Designing a minibinder against Csm2: substitutions at a helical interface

The surface covered in these notes is a mostly helical face of Csm2, where greasy and aromatic side chains lie among charged ones. The target is the bacterial CRISPR system Cms protein Csm2, a component of type III CRISPR complexes, and the binder is a minibinder of 90 residues. Every structure and every outcome described here was computed, and no binding was measured in the laboratory.

Target sequence: MAQQPYQPQRGGQGGRGHGNPPEPKSLPTPRPVTYFQPDGSLIPTLMDNQAEDLAQRLSQVTTTQLRRFYDDVLTLRQRLAAEQRQGRDKEAVFNDLRADFKMLKAKAVYANGRNPKTVPLPLLQFFIDHVAAVNNARDFEAFCKHFQAVVAFHKFYGDNR
Starting design: SAEELARRRDYRIKMALALVVKEVAQAAENELVSDGRNRFLSADDSEDENSGGMTEEQVRAVIEDQRIWVSEILEASGSGVSVEEVFAAA

Here is the predicted structure of the unmutated complex.
């Protein structure tokens, strides 16, 4: 019995007034994400302007909470790198990791439902968008670089606030 | 001026990346727990998944992977900052 059954949140989760009626399950719609220019190069603003903008929108997210998601991403990246060093094809390794990668969205959805102050809409939307956009190892690596920049600027702006 | 704005952006990128490199390095060093850092244990002990320990080789690989990532981020951003500058600031 190692499964995690879904756990609907009742005790004060959601952060709205009591007595709210049940609503249809509805997640934000994934927004388009583009990692690469038509010539195949990584879009440069993912490393600065876009990462800085998102980091500032995440100002109410603690570094501890953001780090939990980053630790998961780093673990996946490290597994990919380790398998590549053993000679395995990068795309095949990512296909083995795909389910764990999709769990980032599930974790963000769960945390938002439990306490929206912990994972507010900008962070939830970020994972919804990027989990939908990443389809292969190349996308995953671009995502990892972008997310590292977001985490970096989040800490940088947090330390200077 | 454009040169001044570029210098400020380079500083922000350098310091931001240095902060993450420092945290990743510290977390990797923390994974070398004293009771799990038996130097005679194999790094391929897959049944100790919950222990969370890392070997020195795994820590080195994490740091090297960070160097590669930082280099690629700096190149993609068009920054004049070198990987060495980021690591020196870490």
């Amino acid at each position: 019995m190692a499964q995690q059954p879904y756990q609907p949140q009742r005790g004060g989760q959601g952060g709205r007034g009591h007595g709210n009626p049940p609503e249809p399950k509805s997640l934000p719609t994934p927004r388009p994400v583009t990692y690469f220019q038509p010539d195949g190069s990584l879009i440069p603003t993912l490393m600065d302007n876009q990462a800085e903008d998102l980091a500032q929108r995440l100002s109410q997210v603690t570094t501890t909470q953001l780090r939990r998601f980053y630790d998961d991403v780093l673990t996946l990246r490290q597994r990919l790198a380790a398998e590549q060093r053993q000679g395995r094809d990068k795309e095949a390794v990512f296909n083995d990791l795909r389910a764990d990668f999709k769990m980032l969205k599930a974790k963000a959805v769960y945390a938002n439902g439990r306490n929206p102050k912990t994972v507010p809409l900008p962070l939830l939307q970020f994972f919804i968008d990027h989990v939908a956009a990443v389809n292969n190892a190349r996308d995953f690596e671009a995502f990892c670089k972008h997310f590292q920049a977001v985490v970096a600027f989040h800490k940088f702006y947090g330390d200077n606030r | 001026s454009a040169e001044e704005l570029a210098r400020r952006r380079d500083y922000r990128i350098k310091m931001a990346l240095a902060l993450v490199v420092k945290e990743v390095a510290q977390a990797a060093e923390n994974e070398l727990v004293s009771d799990g850092r038996n130097r005679f244990l194999s790094a391929d002990d897959s049944e100790d998944e919950n222990s969370g320990g890392m070997t020195e080789e795994q820590v080195r690989a994490v740091i090297e992977d960070q160097r590669i990532w930082v280099s690629e981020i700096l190149e993609a951003s068009g920054s004049g900052v070198s990987v060495e500058e980021v690591f020196a600031a870490a």

Two binder helices, the first and the fourth, made the modelled contacts. On the target, F153 and F156 formed an aromatic patch, with A152 beside them. Y70, L74, Q148 and V151 lined a neighbouring stretch, and M47 and L42 offered more greasy surface. Around these sat acidic D48 and E52 and basic R67, R77, K145 and K155. In the starting design, binder residues R9 and R12 paired with D48 and E52, E23 with R67 and K155, and E72 with K145. Binder residues A16, L19 and V20 lay against the greasy surface from helix 1, while W69, I73 and A76 did so from helix 4. Each round below changed one or two binder residues in the best design so far.

Round 1. The substitutions were E23Y+A61L, and the design ranked far worse, so the start remained the best design so far. E23, on helix 1, had formed salt bridges with target R67 and K155. A61, on helix 4, had only a marginal contact with target R85. With both changed, the model no longer placed either residue reliably. Tyrosine carries no negative charge to offer two basic partners, which may have contributed, but the pair was not separated.

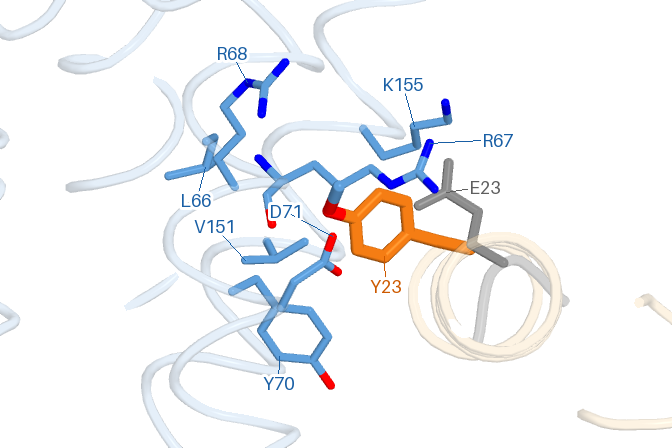
E23Y on the binder, near target residues R67 and K155, with the old side chain in gray, the new one in orange and the target's residues in blue. Each close-up shows one of several predicted models, with close polar atoms joined by dashes; a bond that most other predictions lack is treated as absent in the text.

Round 2. I13L+M15K ranked far better and became the best design so far. Both residues sit on helix 1. I13 had only grazed target D48 and F153, whereas L13 packed against F153. K15 kept the contact with target F156 that M15 had made. Binder A76 also gained a contact with target M47. The firmer greasy contact at F153 may have helped, but the two substitutions came together and neither can take the credit alone.

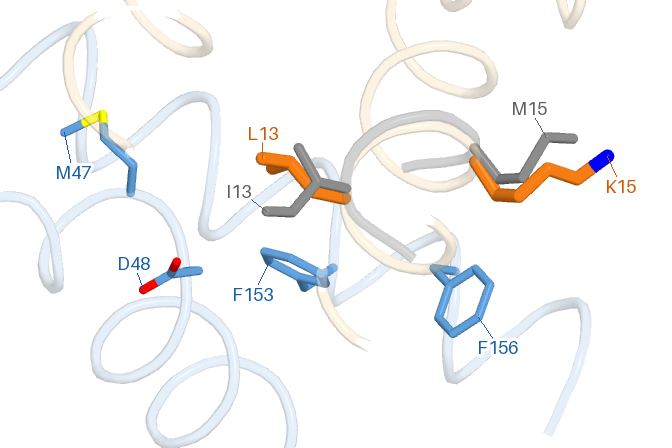
I13L+M15K on the binder, with target residues D48, F153 and F156.

Round 3. V20T ranked far worse, and the best design so far stayed in place. V20, in helix 1, had packed against target Y70, V151 and A152. T20 touched only Q148. Elsewhere, binder D65 exchanged its salt bridge with target R77 for one with R85, and A76 and S77 lost their contacts with M47. Threonine is close to valine in size but more polar, so a likely reason is that it suited this greasy pocket poorly.

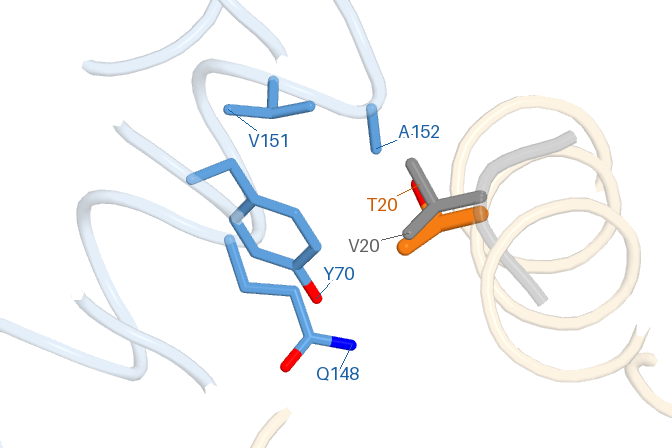
V20T on the binder, with target residues Y70, Q148, V151 and A152.

Round 4. V20M+I73V ranked far worse and was not carried forward. M20 kept A152 and reached Q148, but gave up Y70 and V151. On helix 4, I73 had packed against target M47, K145 and Q148, and the shorter V73 lost Q148. Reduced greasy contact at both places is a plausible reason, though the round cannot say which substitution cost more.

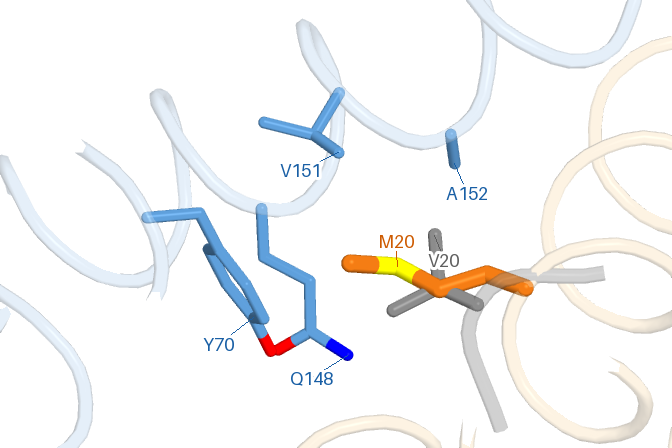
V20M on the binder, with target residues Y70, Q148, V151 and A152.

Round 5. E23Q, made alone, ranked far worse, leaving the best design so far unchanged. E23 had bridged target R67 and K155 and lain along K155. The prediction for Q23 did not settle into a trustworthy position. Glutamine is nearly the same size as glutamate but has no charge, so the loss of the negative charge between two basic residues is the likeliest explanation.

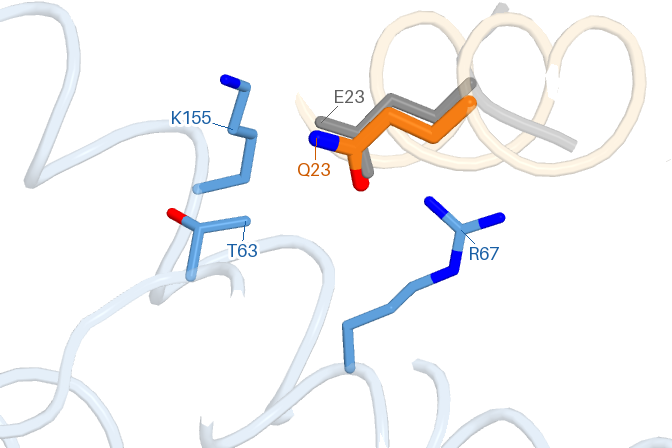
E23Q on the binder, with target residues R67 and K155.

Round 6. E47F+Q66L ranked far worse, and the best design so far was kept. E47, on helix 3, had no lasting contact with the target. Q66, on helix 4, had hydrogen bonds to target Y70 and Q148. Neither new side chain was placed with confidence. Leucine's side chain cannot hydrogen bond, which may have mattered at 66, but the added phenylalanine could equally have been to blame.

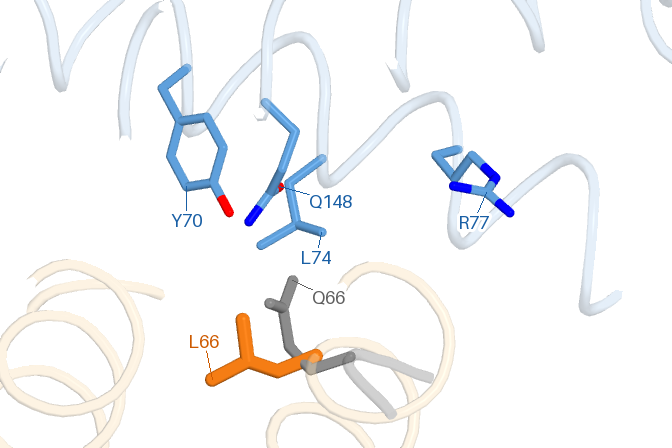
Q66L on the binder, with target residues Y70 and Q148.

Round 7. R12V ranked far worse and was set aside. R12, on helix 1, had paired with target E52 while also lying against F156. V12 kept F156 and added F153, yet it had no charge with which to answer E52, and neighbouring A16 lost its contact with F156. The missing salt bridge is the probable reason, since the greasy contact at this position had not shrunk.

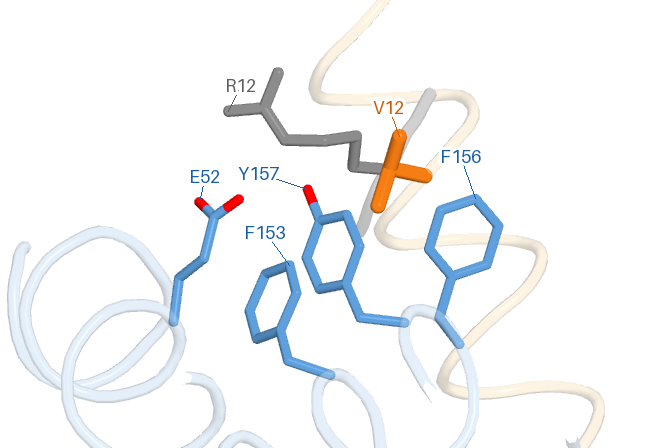
R12V on the binder, with target residues E52, F153 and F156.

Round 8. I73M ranked better and became the best design so far. M73 held on to all three of I73's target partners, M47, K145 and Q148, and added A149. The one loss listed was the contact between binder A76 and target M47. Methionine is long and greasy, so its extra reach may account for the gain.

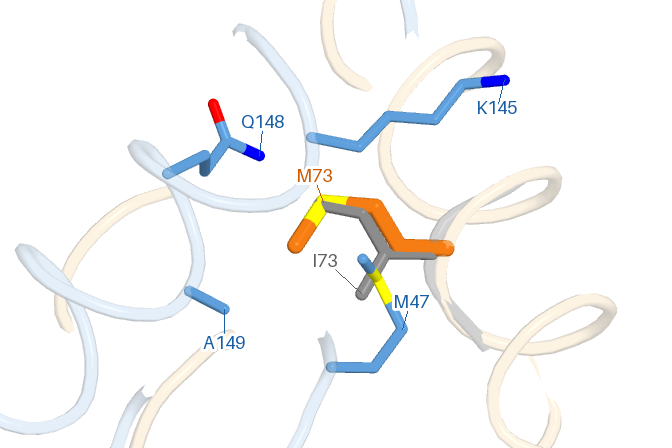
I73M on the binder, with target residues M47, K145, Q148 and A149.

Round 9. V24Q ranked about the same, and the best design so far was retained. V24, on helix 1, had packed against target Y70 and L74. Q24 hydrogen bonded to Y70 instead. Nearby, V20 lost its contact with Y70, and Q66 lost its hydrogen bonds to Y70 and Q148. One reading is that the new polar contact roughly offset what was given up.

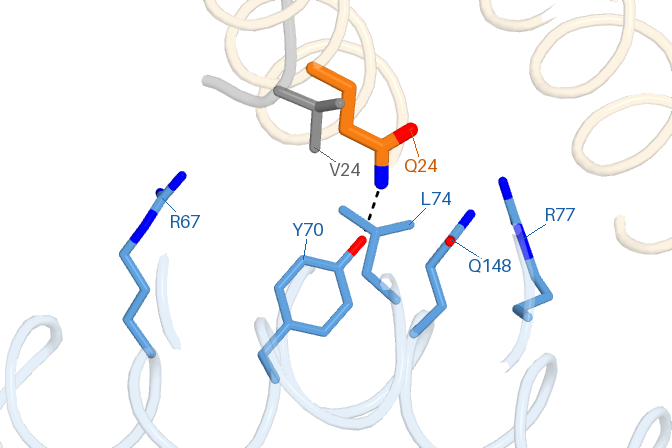
V24Q on the binder, with target residues Y70, L74 and Q148.

Round 10. W69I ranked better and became the best design so far. W69, on helix 4, had packed against target R77, C144 and K145. The smaller I69 kept all three and added Q148, while binder D65 gained a packing contact with R77. In exchange, V24 lost its contact with Y70, and Q66 its hydrogen bond to the same tyrosine. A compact greasy side chain seems to have been enough here, and the bulk of tryptophan was not needed.

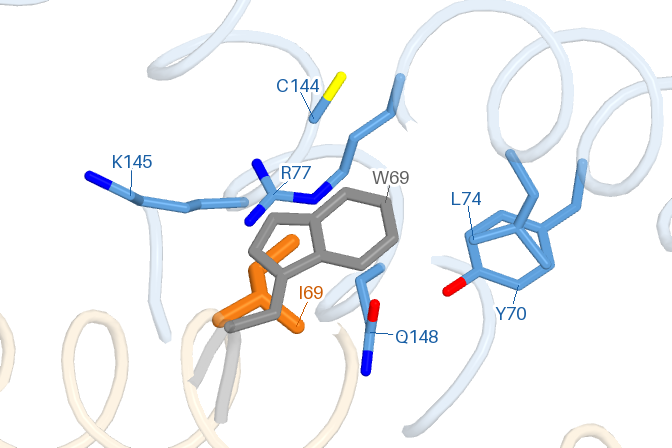
W69I on the binder, with target residues R77, C144, K145 and Q148.

Round 11. A27V+Q66W ranked far worse, so the best design so far did not change. A27, on helix 1, had made slight contact with target R67, and Q66 had hydrogen bonded to Q148. Both replacements ended up without a dependable placement. Tryptophan is much bulkier than glutamine and may have been hard to fit, but the substitutions were not tested apart.

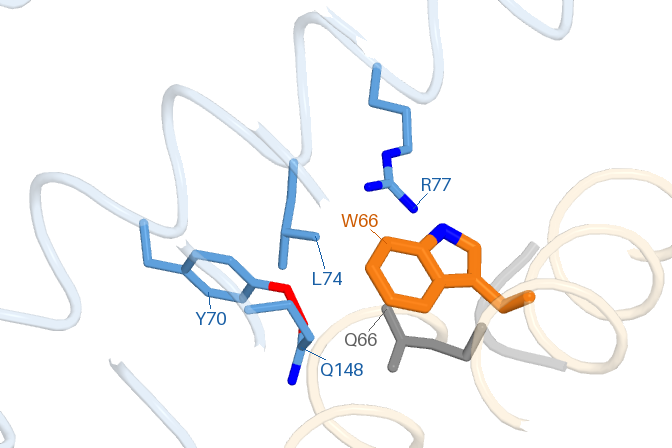
Q66W on the binder, with target residues Y70 and Q148.

Round 12. L13D ranked far worse and was dropped. L13 had packed against target F153. D13 had no reliable modelled position. Aspartate is small and negatively charged, a poor substitute for leucine beside a phenylalanine, and acidic D48 lies close by as well.

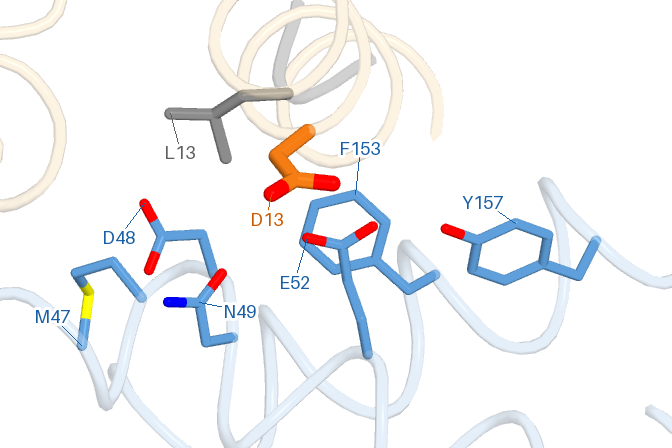
L13D on the binder, the variant laid onto the earlier design's pose, with target residues D48 and F153.

Round 13. A16S ranked far worse, and the best design so far stood. A16, on helix 1, had lain against target A152, F153 and F156. S16 could not be placed with confidence. The change adds little more than a hydroxyl group, so the likely problem is polarity brought into a tight greasy contact.

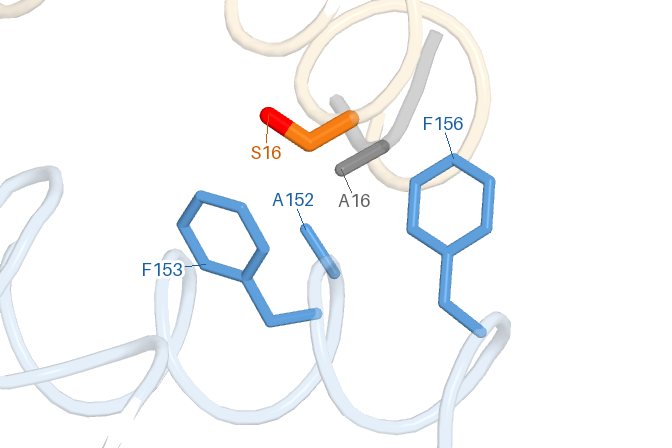
A16S on the binder, with target residues A152, F153 and F156.

Round 14. I68Q ranked about the same and was not carried forward. I68, on helix 4, had made only a faint contact with target R77, and Q68 made no lasting one. With so little contact at stake, a small effect is unsurprising.

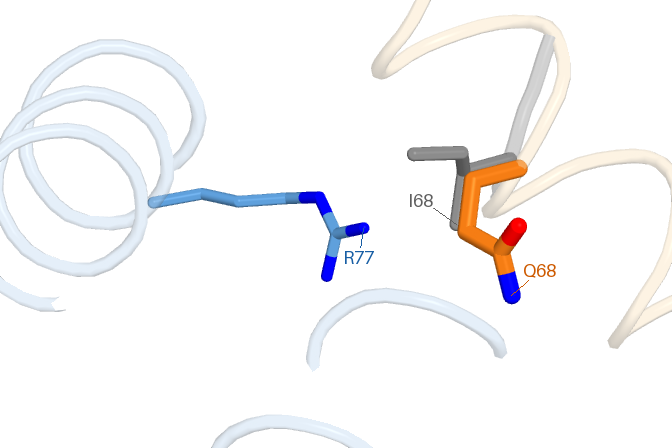
I68Q on the binder, with target residue R77.

Round 15. M73A ranked far worse, leaving the best design so far as it was. M73 had packed against target M47, K145, Q148 and A149, and A73 had no trustworthy placement. Alanine is probably too short to fill the space that methionine had occupied.

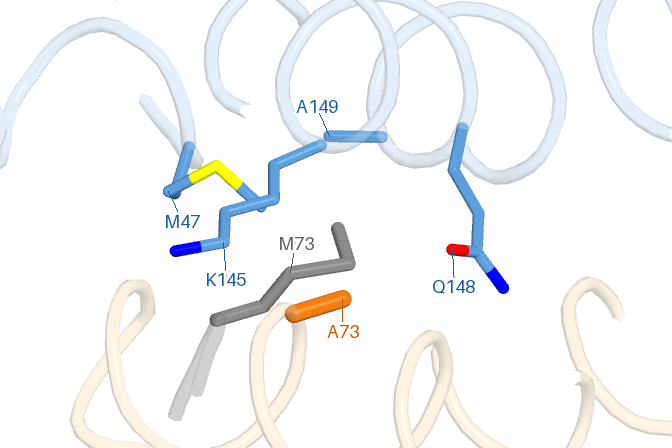
M73A on the binder, with target residues M47, K145, Q148 and A149.

Round 16. V20M+A76R ranked far worse and was rejected. V20 had packed against target Y70, Q148, V151 and A152, and A76, on helix 4, against L42. Neither M20 nor R76 was placed reliably. A long, charged arginine may have suited the greasy L42 badly, but V20M was present too, so the cause remains open.

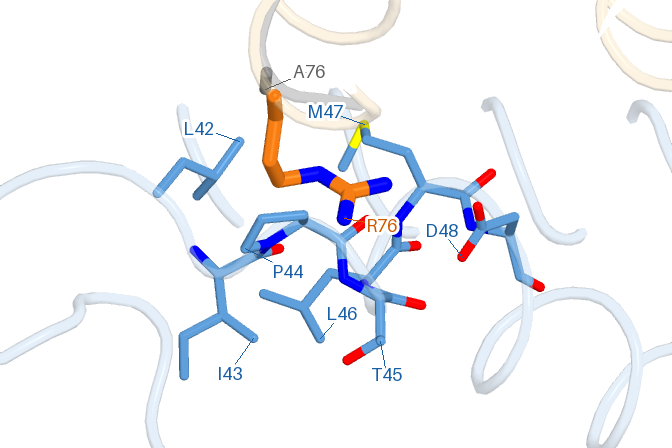
A76R on the binder, the variant laid onto the earlier design's pose, with target residues L42 and M47.

The overall best was therefore the design from round 10, which carried I13L, M15K, I73M and W69I and ranked far better than the start.

Final design: SAEELARRRDYRLKKALALVVKEVAQAAENELVSDGRNRFLSADDSEDENSGGMTEEQVRAVIEDQRIIVSEMLEASGSGVSVEEVFAAA

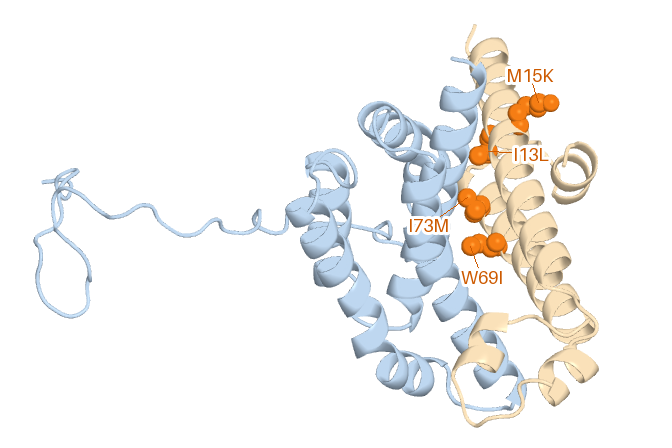
The whole final complex, with the target in pale blue, the binder in pale orange and the side chains that differ from the start as orange spheres.

What does this target want from a binder? The predictions favor a first helix that sets small and medium greasy residues against the patch around F153 and F156, with charges placed to match their partners. Position 16 calls for alanine, as even serine ranked far worse. Position 13 favors leucine over aspartate, though leucine's own gain came together with M15K. Position 20 favors valine: threonine alone ranked far worse, while methionine failed only in company. Position 23 needs a negative charge facing R67 and K155, and position 12 a positive one facing E52. R9 with D48 and E72 with K145 look like sound pairings too, but neither was tested.

On the fourth helix, position 73 favors a long greasy side chain. Methionine ranked better than isoleucine, and alanine far worse than methionine. Position 69 favors isoleucine over tryptophan. Glutamine at 66 is best kept, with some doubt, because both replacements arrived with a second substitution. Positions 24 and 68 tolerated glutamine and so leave some freedom. The main things to avoid are removing a charge that has a partner, putting polar groups into the greasy patch, and trimming the side chain at 73.